The target is a TetR family transcriptional regulator C-terminal domain-containing protein from Myxococcus.

Target sequence: MVGMLSQELALSSATVRQAGEGHMEAWVGAVAGLLTEAKRLHPPRVGFDPDAVAWMLYSTWQGSMLVGKTRQRPEMVIENLRQMRTYFQAIQARLTPGAS

Starting binder: SNEEEALKLLDGVRDEDDRRIVKKLFDVLLEGAKDVDDLSDEEEKEIVLEVARLALAIFRIVSS

Predicted starting complex, target first:
């Protein structure tokens, strides 16, 4: 609700746009904060930017909701989540080639 | 509930601090999923499970 509604209303009103941006930034900030905490507890061998990852997750998620709604196929969100998981798992496997 | 079933996947994370982070990540990601309309009961269950699996995958890669 908030993500999709905020996109539509932000294009139509500066006040609503500011509210939509606040929710977006809060979600991204929460994800980035959790990733930052994980990085602190387990310093990774290959660095990453928690903010960049959080924005990518937000953008991909919102994109799948928009496309799913436009195409009247809301299950595309599930397909997107599954593909994101697959990509992360493939990347992790390449970072730990000796792990089995 | 679907959330309770998905949380069992996160209980496999042994370290208490790690499990806390993964559960919080699951909660934030699931908040976004509640905005998806017109899902069947089966798809609503599936999206919750996939969010839990995604939270685990994200945590594992950032902790590598």
């Amino acid at each position: 609700m908030v993500g999709m509604l905020s996109q539509e209303l932000a294009l139509s009103s500066a006040t609503v746009r500011q509210a939509g941006e606040g929710h977006m930034e809060a979600w991204v900030g929460a994800v980035a904060g959790l990733l930052t905490e994980a990085k602190r507890l387990h310093p990774p061998r290959v660095g990453f930017d928690p903010d960049a990852v959080a924005w990518m997750l937000y953008s991909t998620w919102q994109g799948s909701m928009l496309v799913g709604k436009t195409r009247q196929r809301p299950e595309m969100v599930i397909e997107n989540l599954r593909q994101m998981r697959t990509y992360f798992q493939a990347i992790q496997a390449r970072l730990t080639p000796g792990a089995s | 509930s679907n959330e309770e079933e998905a949380l069992k996947l996160l209980d496999g994370v042994r370290d208490e601090d790690d499990r806390r982070i993964v559960k919080k990540l699951f909660d934030v990601l699931l908040e976004g999923a509640k905005d998806v309309d017109d899902l069947s009961d089966e798809e609503e269950k599936e999206i919750v499970l996939e969010v839990a699996r995604l939270a685990l995958a994200i945590f594992r890669i950032v902790s590598s």

Every structure and binding outcome here is a prediction from a computed model, and none is a measurement.

## Variant 1

Q: Do alanine in place of the binder's Leu29, lysine in place of Glu43 and aspartate in place of Ser63 strengthen binding?

A: No, predicted binding gets far weaker. Ala29 still touches target Trp61 but no longer reaches Trp27. Lys43 removes a like-charge pairing with target Glu75 but gives up packing on Ile78, and Asp63 loses target His42. Any of these losses could contribute.

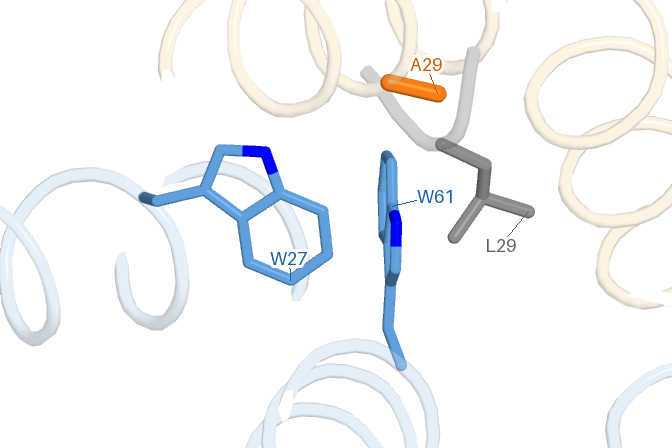
Alanine in place of Leu29 by target Trp27 and Trp61, with the old side chain gray, the new one orange and the target blue. Throughout, dashed lines are the polar contacts of just the one model drawn; the text goes by what most predictions agree on, which may be fewer bonds.

## Variant 2

Q: Is it correct that isoleucine in place of the binder's Val62 outperforms the working design, still the starting sequence?

A: Incorrect; it is predicted to underperform. Near the end of helix 3, Ile62 keeps target Leu35 and Phe48 and adds Ala38 and Lys39. However, the backbone hydrogen bond between binder Ser64 and target Arg45 disappears, which may outweigh the extra packing.

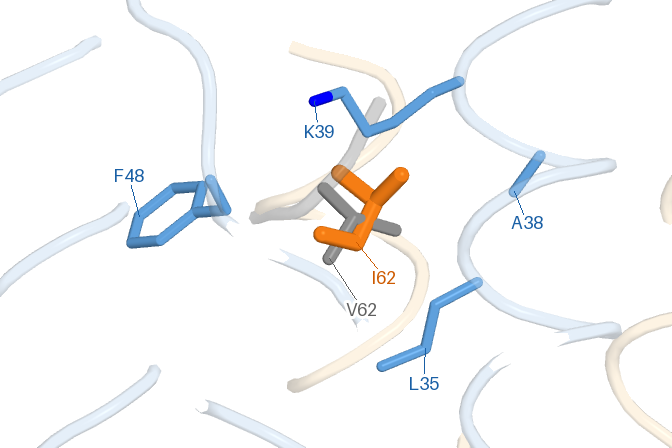
Isoleucine in place of Val62, with target Leu35, Ala38, Lys39 and Phe48.

## Variant 3

Q: How do leucine in place of the binder's Asp18, glutamate in place of Gly32 and lysine in place of Glu50 look for binding?

A: Very poor; predicted binding deteriorates sharply. Leu18 cannot keep aspartate's hydrogen bond to target His42, though Glu32 gains bonds to target His23 and Gln62. Lys50 trades salt bridges with target Arg82 and Arg85 for a positive charge near Arg82, and binder Glu46 loses its bridge too. Repulsion is a plausible contributor.

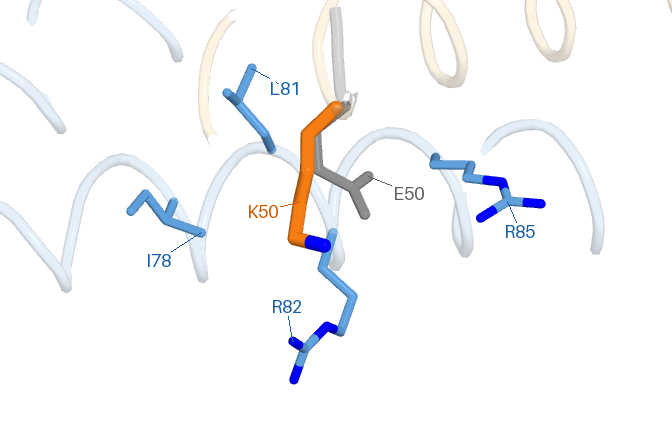
Lysine in place of Glu50, with target Ile78, Leu81, Arg82 and Arg85.

## Variant 4

Q: Do glycine in place of the binder's Ile21, phenylalanine in place of Leu29 and tyrosine in place of Glu50 strengthen binding?

A: No, predicted binding is far weaker, and the model finds no reliable placement for the binder. Glycine removes the side chain that lay against target Glu37 and Ala38 and may loosen helix 2. The two rings might crowd the interface, but the new contacts are too uncertain to say.

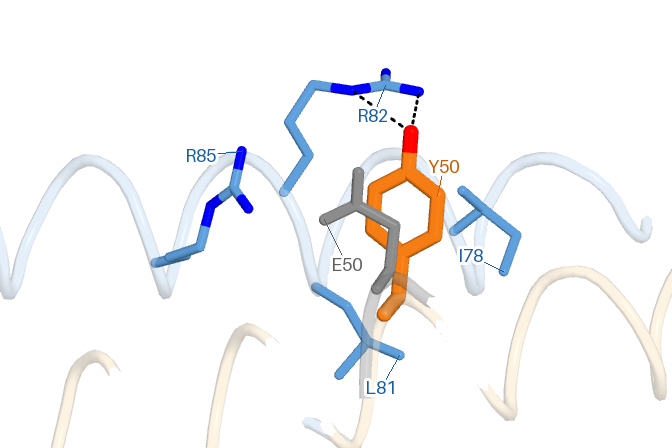
Tyrosine in place of Glu50, with target Ile78, Leu81, Arg82 and Arg85.

## Variant 5

Q: Is it correct that glutamine in place of the binder's Glu31, alanine in place of Leu54 and leucine in place of Phe59 outperform the working design?

A: Incorrect; they are predicted to underperform. Position 31 only grazes target Trp27 either way. Leu54 rested on target Met84, Arg85 and Phe88, whereas alanine hardly reaches the surface, and Leu59 loses target Ala38. Thinner hydrophobic packing along helix 3 is a likely cost.

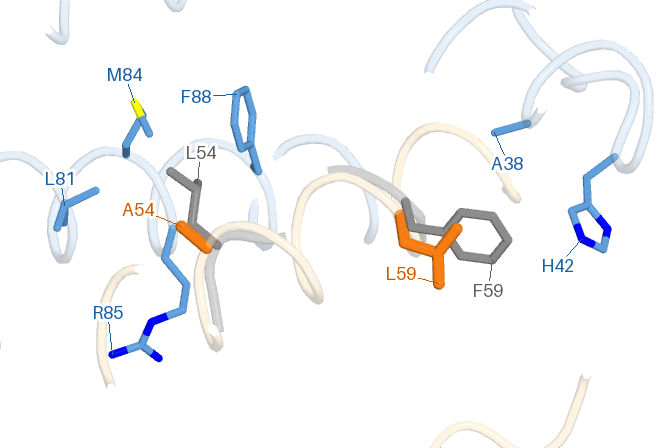
Alanine in place of Leu54 and leucine in place of Phe59, with target Ala38, Met84, Arg85 and Phe88.

## Variant 6

Q: How does valine in place of the binder's Leu54 look for binding?

A: Unremarkable, with predicted binding about unchanged. The shorter side chain gives up target Met84 and Phe88, keeps Arg85 and picks up Leu81, which binder Val51 now also touches. These shifts appear to balance, and the working design stays as it is.

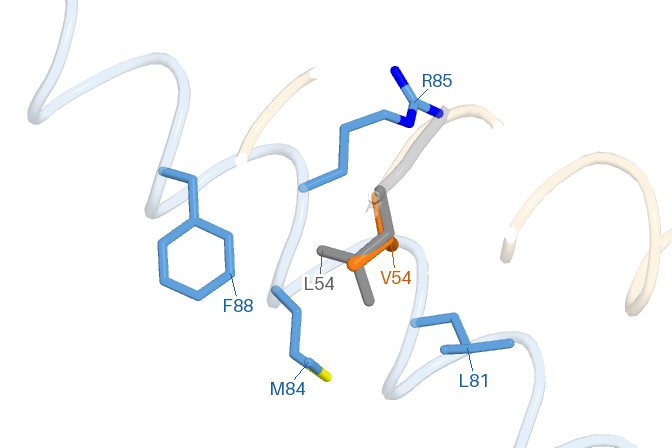
Valine in place of Leu54, with target Leu81, Met84, Arg85 and Phe88.

## Variant 7

Q: Do leucine in place of the binder's Glu50, valine in place of Leu54 and valine in place of Ile61 strengthen binding?

A: Yes, predicted binding strengthens, and all three swaps enter the working design. Leu50 gives up the salt bridges but keeps packing on target Leu81 and Arg82. Val54 and binder Val51 join it around Leu81, while Val61 retains target Phe88, Ile91 and Gln92. A more continuous nonpolar patch may explain the gain. Val54 alone was neutral, and the other two swaps are not separated here.

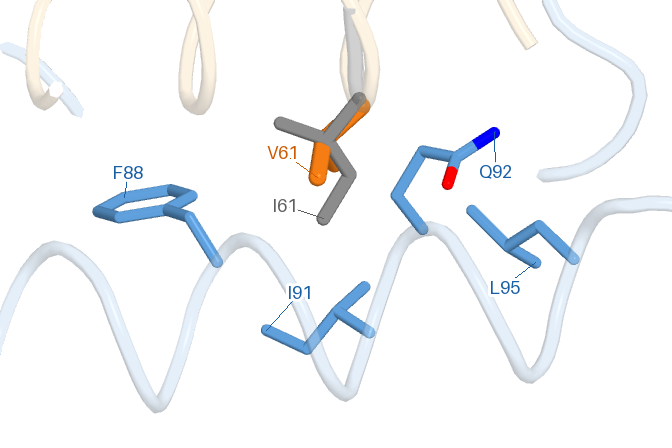
Valine in place of Ile61, with target Phe88, Ile91, Gln92 and Leu95.

## Variant 8

Q: Is it correct that proline in place of the binder's Val62 outperforms the working design?

A: Incorrect; it is predicted to fall far behind. Valine's packing on target Leu35 and Phe48 vanishes, and binder Ile21 and Ile58 lose contacts as well. Proline has no backbone amide hydrogen to donate, so it may distort the end of helix 3 and shift the whole binder.

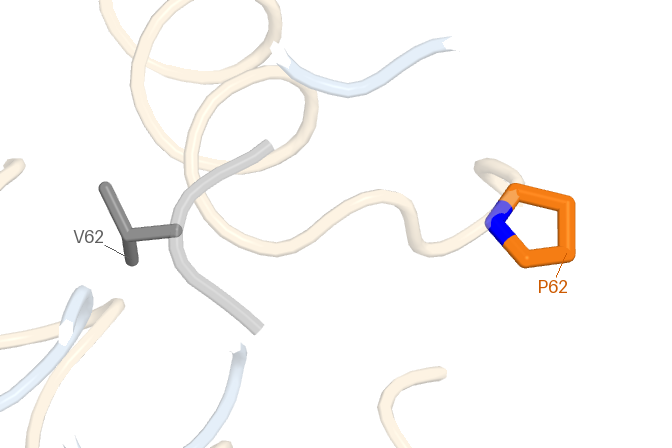
Proline in place of Val62, with the old binder laid onto the new pose and no target residue near enough to draw.

## Variant 9

Q: How do histidine in place of the binder's Glu31, aspartate in place of Glu46 and tyrosine in place of Ala57 look for binding?

A: Poor; predicted binding deteriorates. His31 makes no lasting contact. The shorter Asp46 loses both the packing on target Ile78 and the salt bridge to Arg82. Tyr57 spreads over target Arg85, Phe88, Gln89 and Gln92, but binder Val54 leaves target Leu81. The added surface apparently fails to offset the losses.

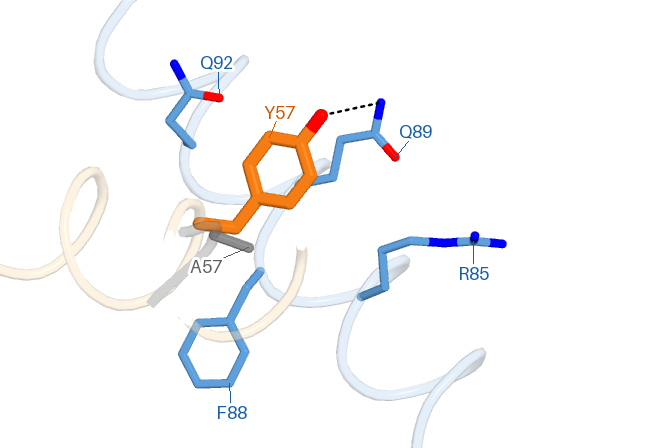
Tyrosine in place of Ala57, with target Arg85, Phe88, Gln89 and Gln92.

## Variant 10

Q: Do methionine in place of the binder's Ile21, glutamate in place of Lys24 and phenylalanine in place of Leu25 strengthen binding?

A: No, predicted binding gets weaker. Along helix 2, Met21 exchanges target Leu34 for Leu41, Phe25 exchanges target Val31 for Leu35, and Glu24 stays on Leu34. Binder Phe59 also moves from target Ala38 to His42. Contacts are mostly rearranged, so they offer no clear explanation.

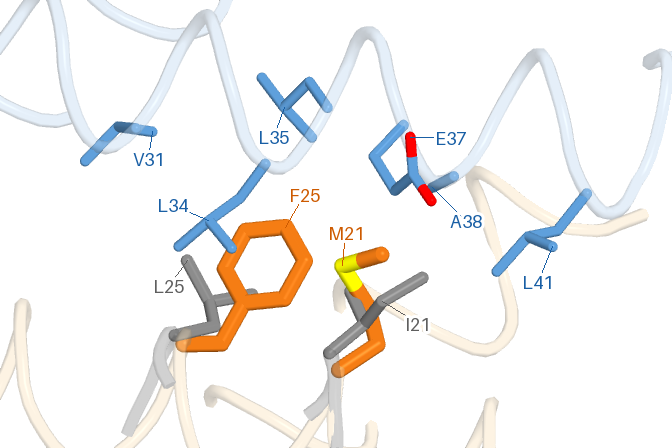
Methionine in place of Ile21 and phenylalanine in place of Leu25, with target Val31, Leu34, Leu35 and Leu41.

## Variant 11

Q: Is it correct that leucine in place of the binder's Ala33 outperforms the working design?

A: Correct; it is predicted to bind better and joins the working design. In helix 2, alanine reached only target Trp61. Leucine keeps that contact and extends to Met65, Val77 and Leu81. This single swap probably helps by filling a hydrophobic hollow that a methyl group left largely empty.

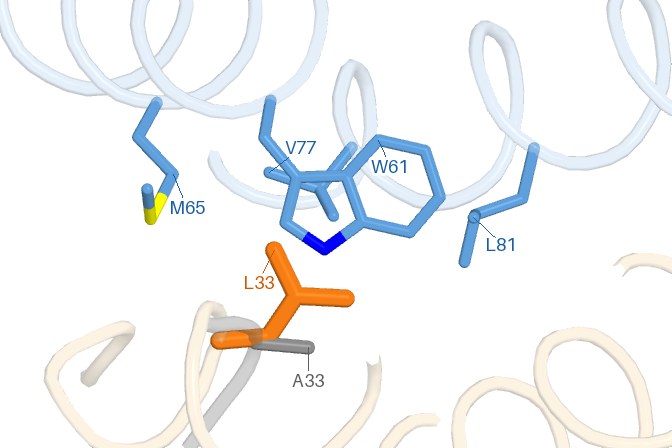
Leucine in place of Ala33, with target Trp61, Met65, Val77 and Leu81.

## Variant 12

Q: How does lysine in place of the binder's Leu50 look for binding?

A: Poor; predicted binding declines. Lysine stays on target Leu81 but moves from Arg82 to Ile78, and binder Glu46 loses its salt bridge to Arg82, as in variant 3. A positive charge seems ill suited to this hydrophobic patch edged with arginines.

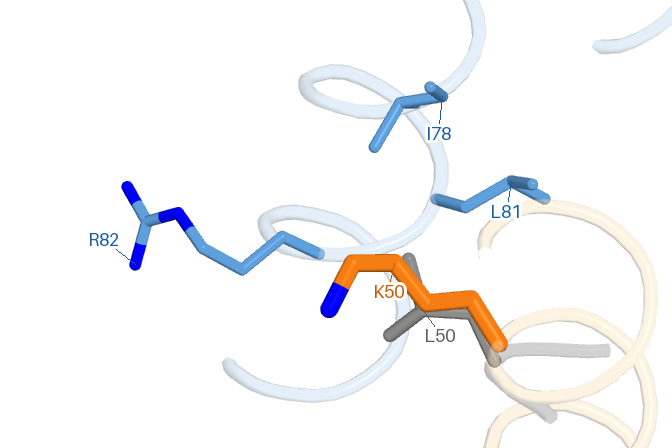
Lysine in place of Leu50, with target Ile78, Leu81 and Arg82.

## Variant 13

Q: Do glutamine in place of the binder's Glu43, asparagine in place of Arg60 and isoleucine in place of Val62 strengthen binding?

A: No, predicted binding stays about the same. Gln43 keeps target Ile78 without placing a negative charge near Glu75, Asn60 settles against target Gln92, and Ile62 adds target Lys39. These modest changes yield no net benefit, and none is kept.

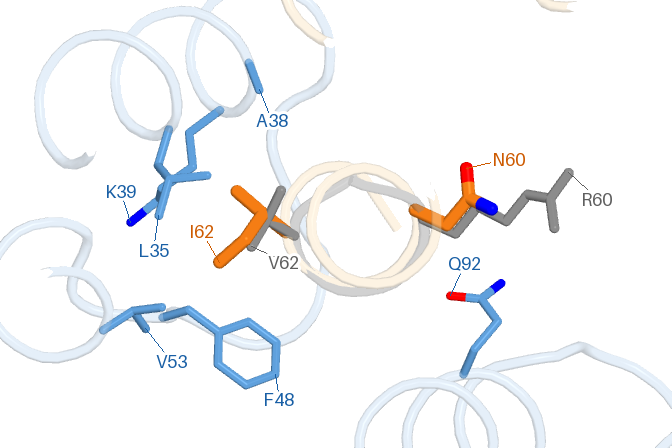
Isoleucine in place of Val62 and asparagine in place of Arg60, with target Leu35, Lys39, Phe48 and Gln92.

## Variant 14

Q: Is it correct that glutamine in place of the binder's Glu43, on its own, outperforms the working design?

A: Incorrect; predicted performance is on par. Packing on target Ile78 survives while the like-charge pairing with Glu75 disappears. That repulsion probably costs little, perhaps because water screens it.

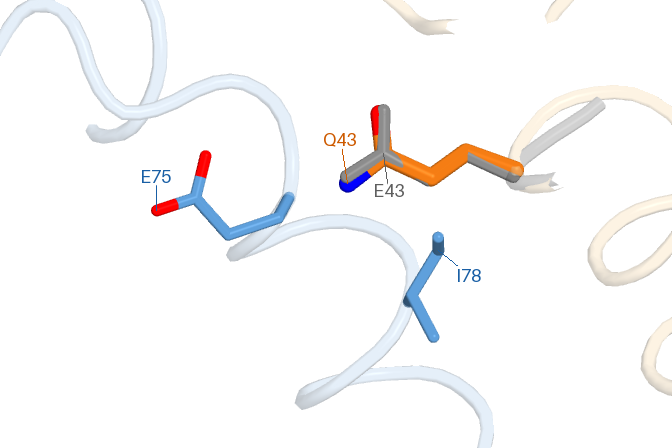
Glutamine in place of Glu43, with target Glu75 and Ile78.

## Variant 15

Q: How does isoleucine in place of the binder's Val62 look by itself in the present working design?

A: Unremarkable, with predicted binding essentially unchanged. It keeps target Leu35 and Phe48 and adds Lys39. In variant 2 the same swap hurt and a backbone hydrogen bond was lost; no such loss appears here, so its effect seems to depend on the surrounding design.

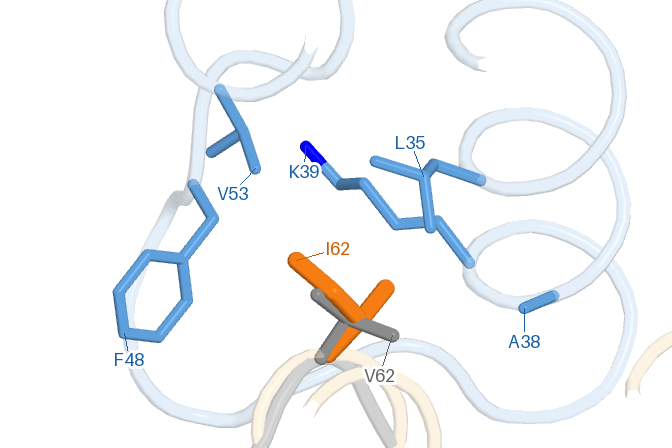
Isoleucine in place of Val62, with target Leu35, Ala38, Lys39 and Phe48.

## Variant 16

Q: Does threonine in place of the binder's Val51 strengthen binding?

A: No, predicted binding holds about level. Threonine has valine's shape with a hydroxyl replacing one methyl, and it only brushes target Leu81, where valine packed. The contact may be dispensable because other binder side chains also cover Leu81.

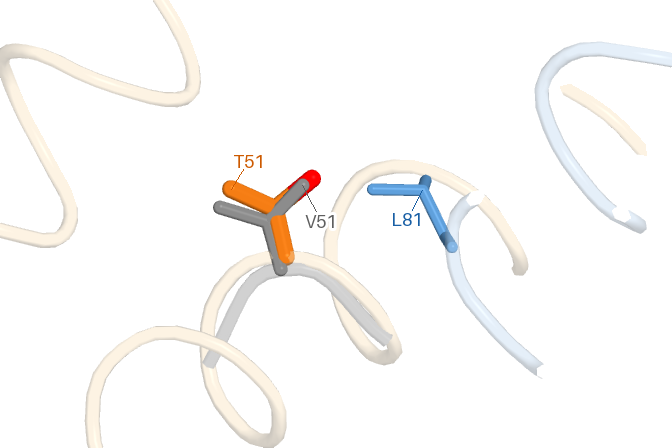
Threonine in place of Val51, with target Leu81.

## Variant 17

Q: Is it correct that glutamate in place of the binder's Leu50, isoleucine in place of Val62 and alanine in place of Ser63 outperform the working design?

A: Incorrect; they are predicted to underperform. Glu50 regains a salt bridge to target Arg85, Ile62 adds target Ala38 and Lys39, and Ala63 stays on target His42. Ile62 alone was neutral, which points toward the other swaps or the combination. Partly burying a charge against target Leu81 may cost more than the bridge returns.

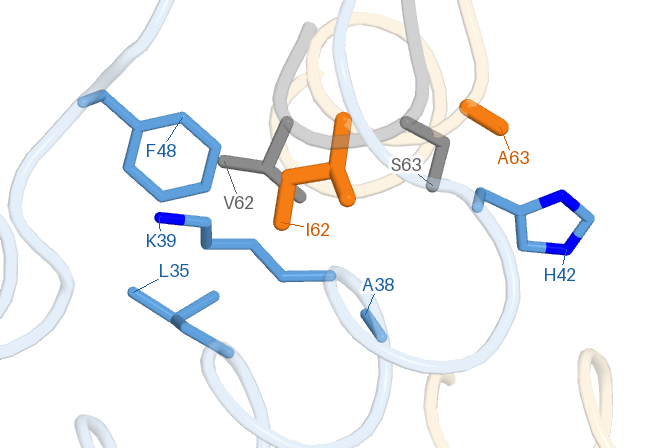
Isoleucine in place of Val62 and alanine in place of Ser63, with target Leu35, Ala38, Lys39, His42 and Phe48.

## Variant 18

Q: How do alanine in place of the binder's Leu33, alanine in place of Leu39 and asparagine in place of Glu46 look for binding?

A: Very poor; predicted binding drops steeply. Ala33 only skims target Trp61 and Met65, undoing the packing gained in variant 11. Ala39, in the loop, still meets target Pro74, but Asn46 loses the salt bridge to target Arg82 and most contact with Ile78. The losses at 33 and 46 plausibly add up.

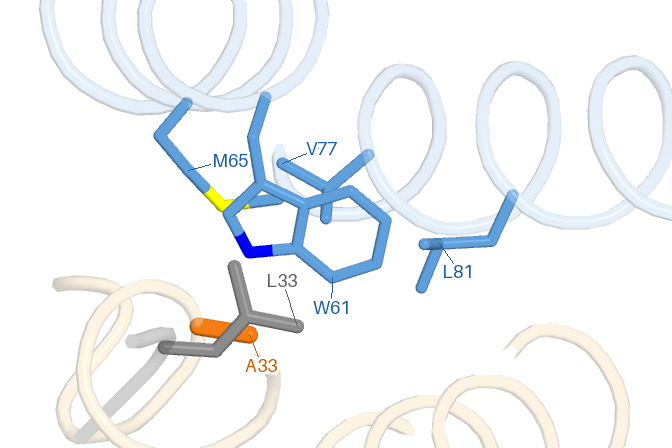
Alanine in place of Leu33, with target Trp61, Met65, Val77 and Leu81.

## Variant 19

Q: Does proline in place of the binder's Asp35 strengthen binding?

A: No, predicted binding is much the same, and the swap is not kept. Aspartate had no stable target contact, while proline touches target Met65. This loop position appears to tolerate a ring that was costly in the helix at position 62.

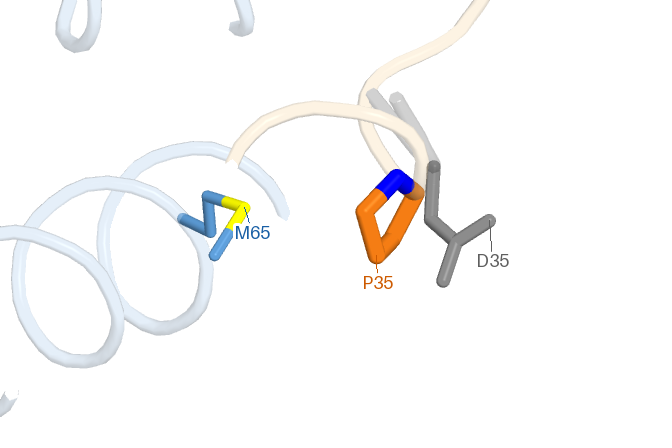
Proline in place of Asp35, with target Met65.

## What the target wants

The best design is variant 11, which carries Leu33, Leu50, Val54 and Val61. Its interface is modelled with confidence, and it is predicted to bind far better than the start.

Final binder: SNEEEALKLLDGVRDEDDRRIVKKLFDVLLEGLKDVDDLSDEEEKEIVLLVARVALAIFRVVSS

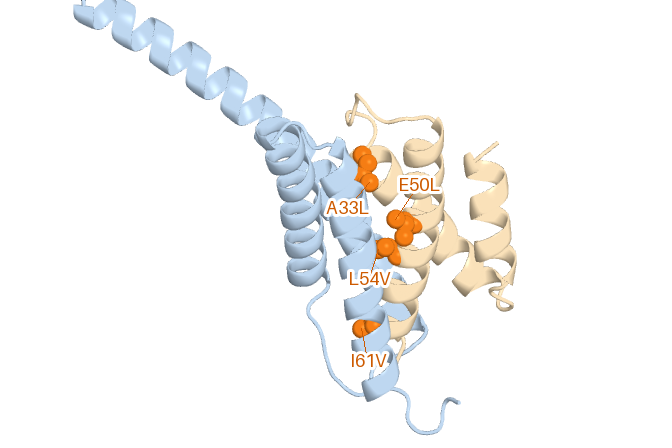
The final complex, with the target pale blue, the binder pale orange and the side chains that differ from the start as orange spheres.

The predictions favor two helices presenting mostly medium-sized aliphatic side chains. On binder helix 2, Ile21, Leu25, Val28 and Leu29 cover the target from Trp27 to Ala38, and position 33 does better with leucine reaching target Trp61, Met65, Val77 and Leu81. On binder helix 3, Ile47, Leu50 and Val54 surround target Leu81, Ile58 and Val61 meet target Phe88, and Val62 rests on target Leu35 and Phe48.

The favored design also keeps polar links from binder Asp18 to target His42, binder Glu46 to target Arg82, and the binder's Ser64 backbone to target Arg45, though none was tested in isolation. Binder positions 35, 43 and 51 tolerate the single swaps tried.

The predictions argue against lysine at binder position 50, proline at 62 and alanine at 33. Less certainly, since those swaps came in groups, they disfavor shortening Leu29 or Glu46, alanine at 54, and new aromatic rings along the interface.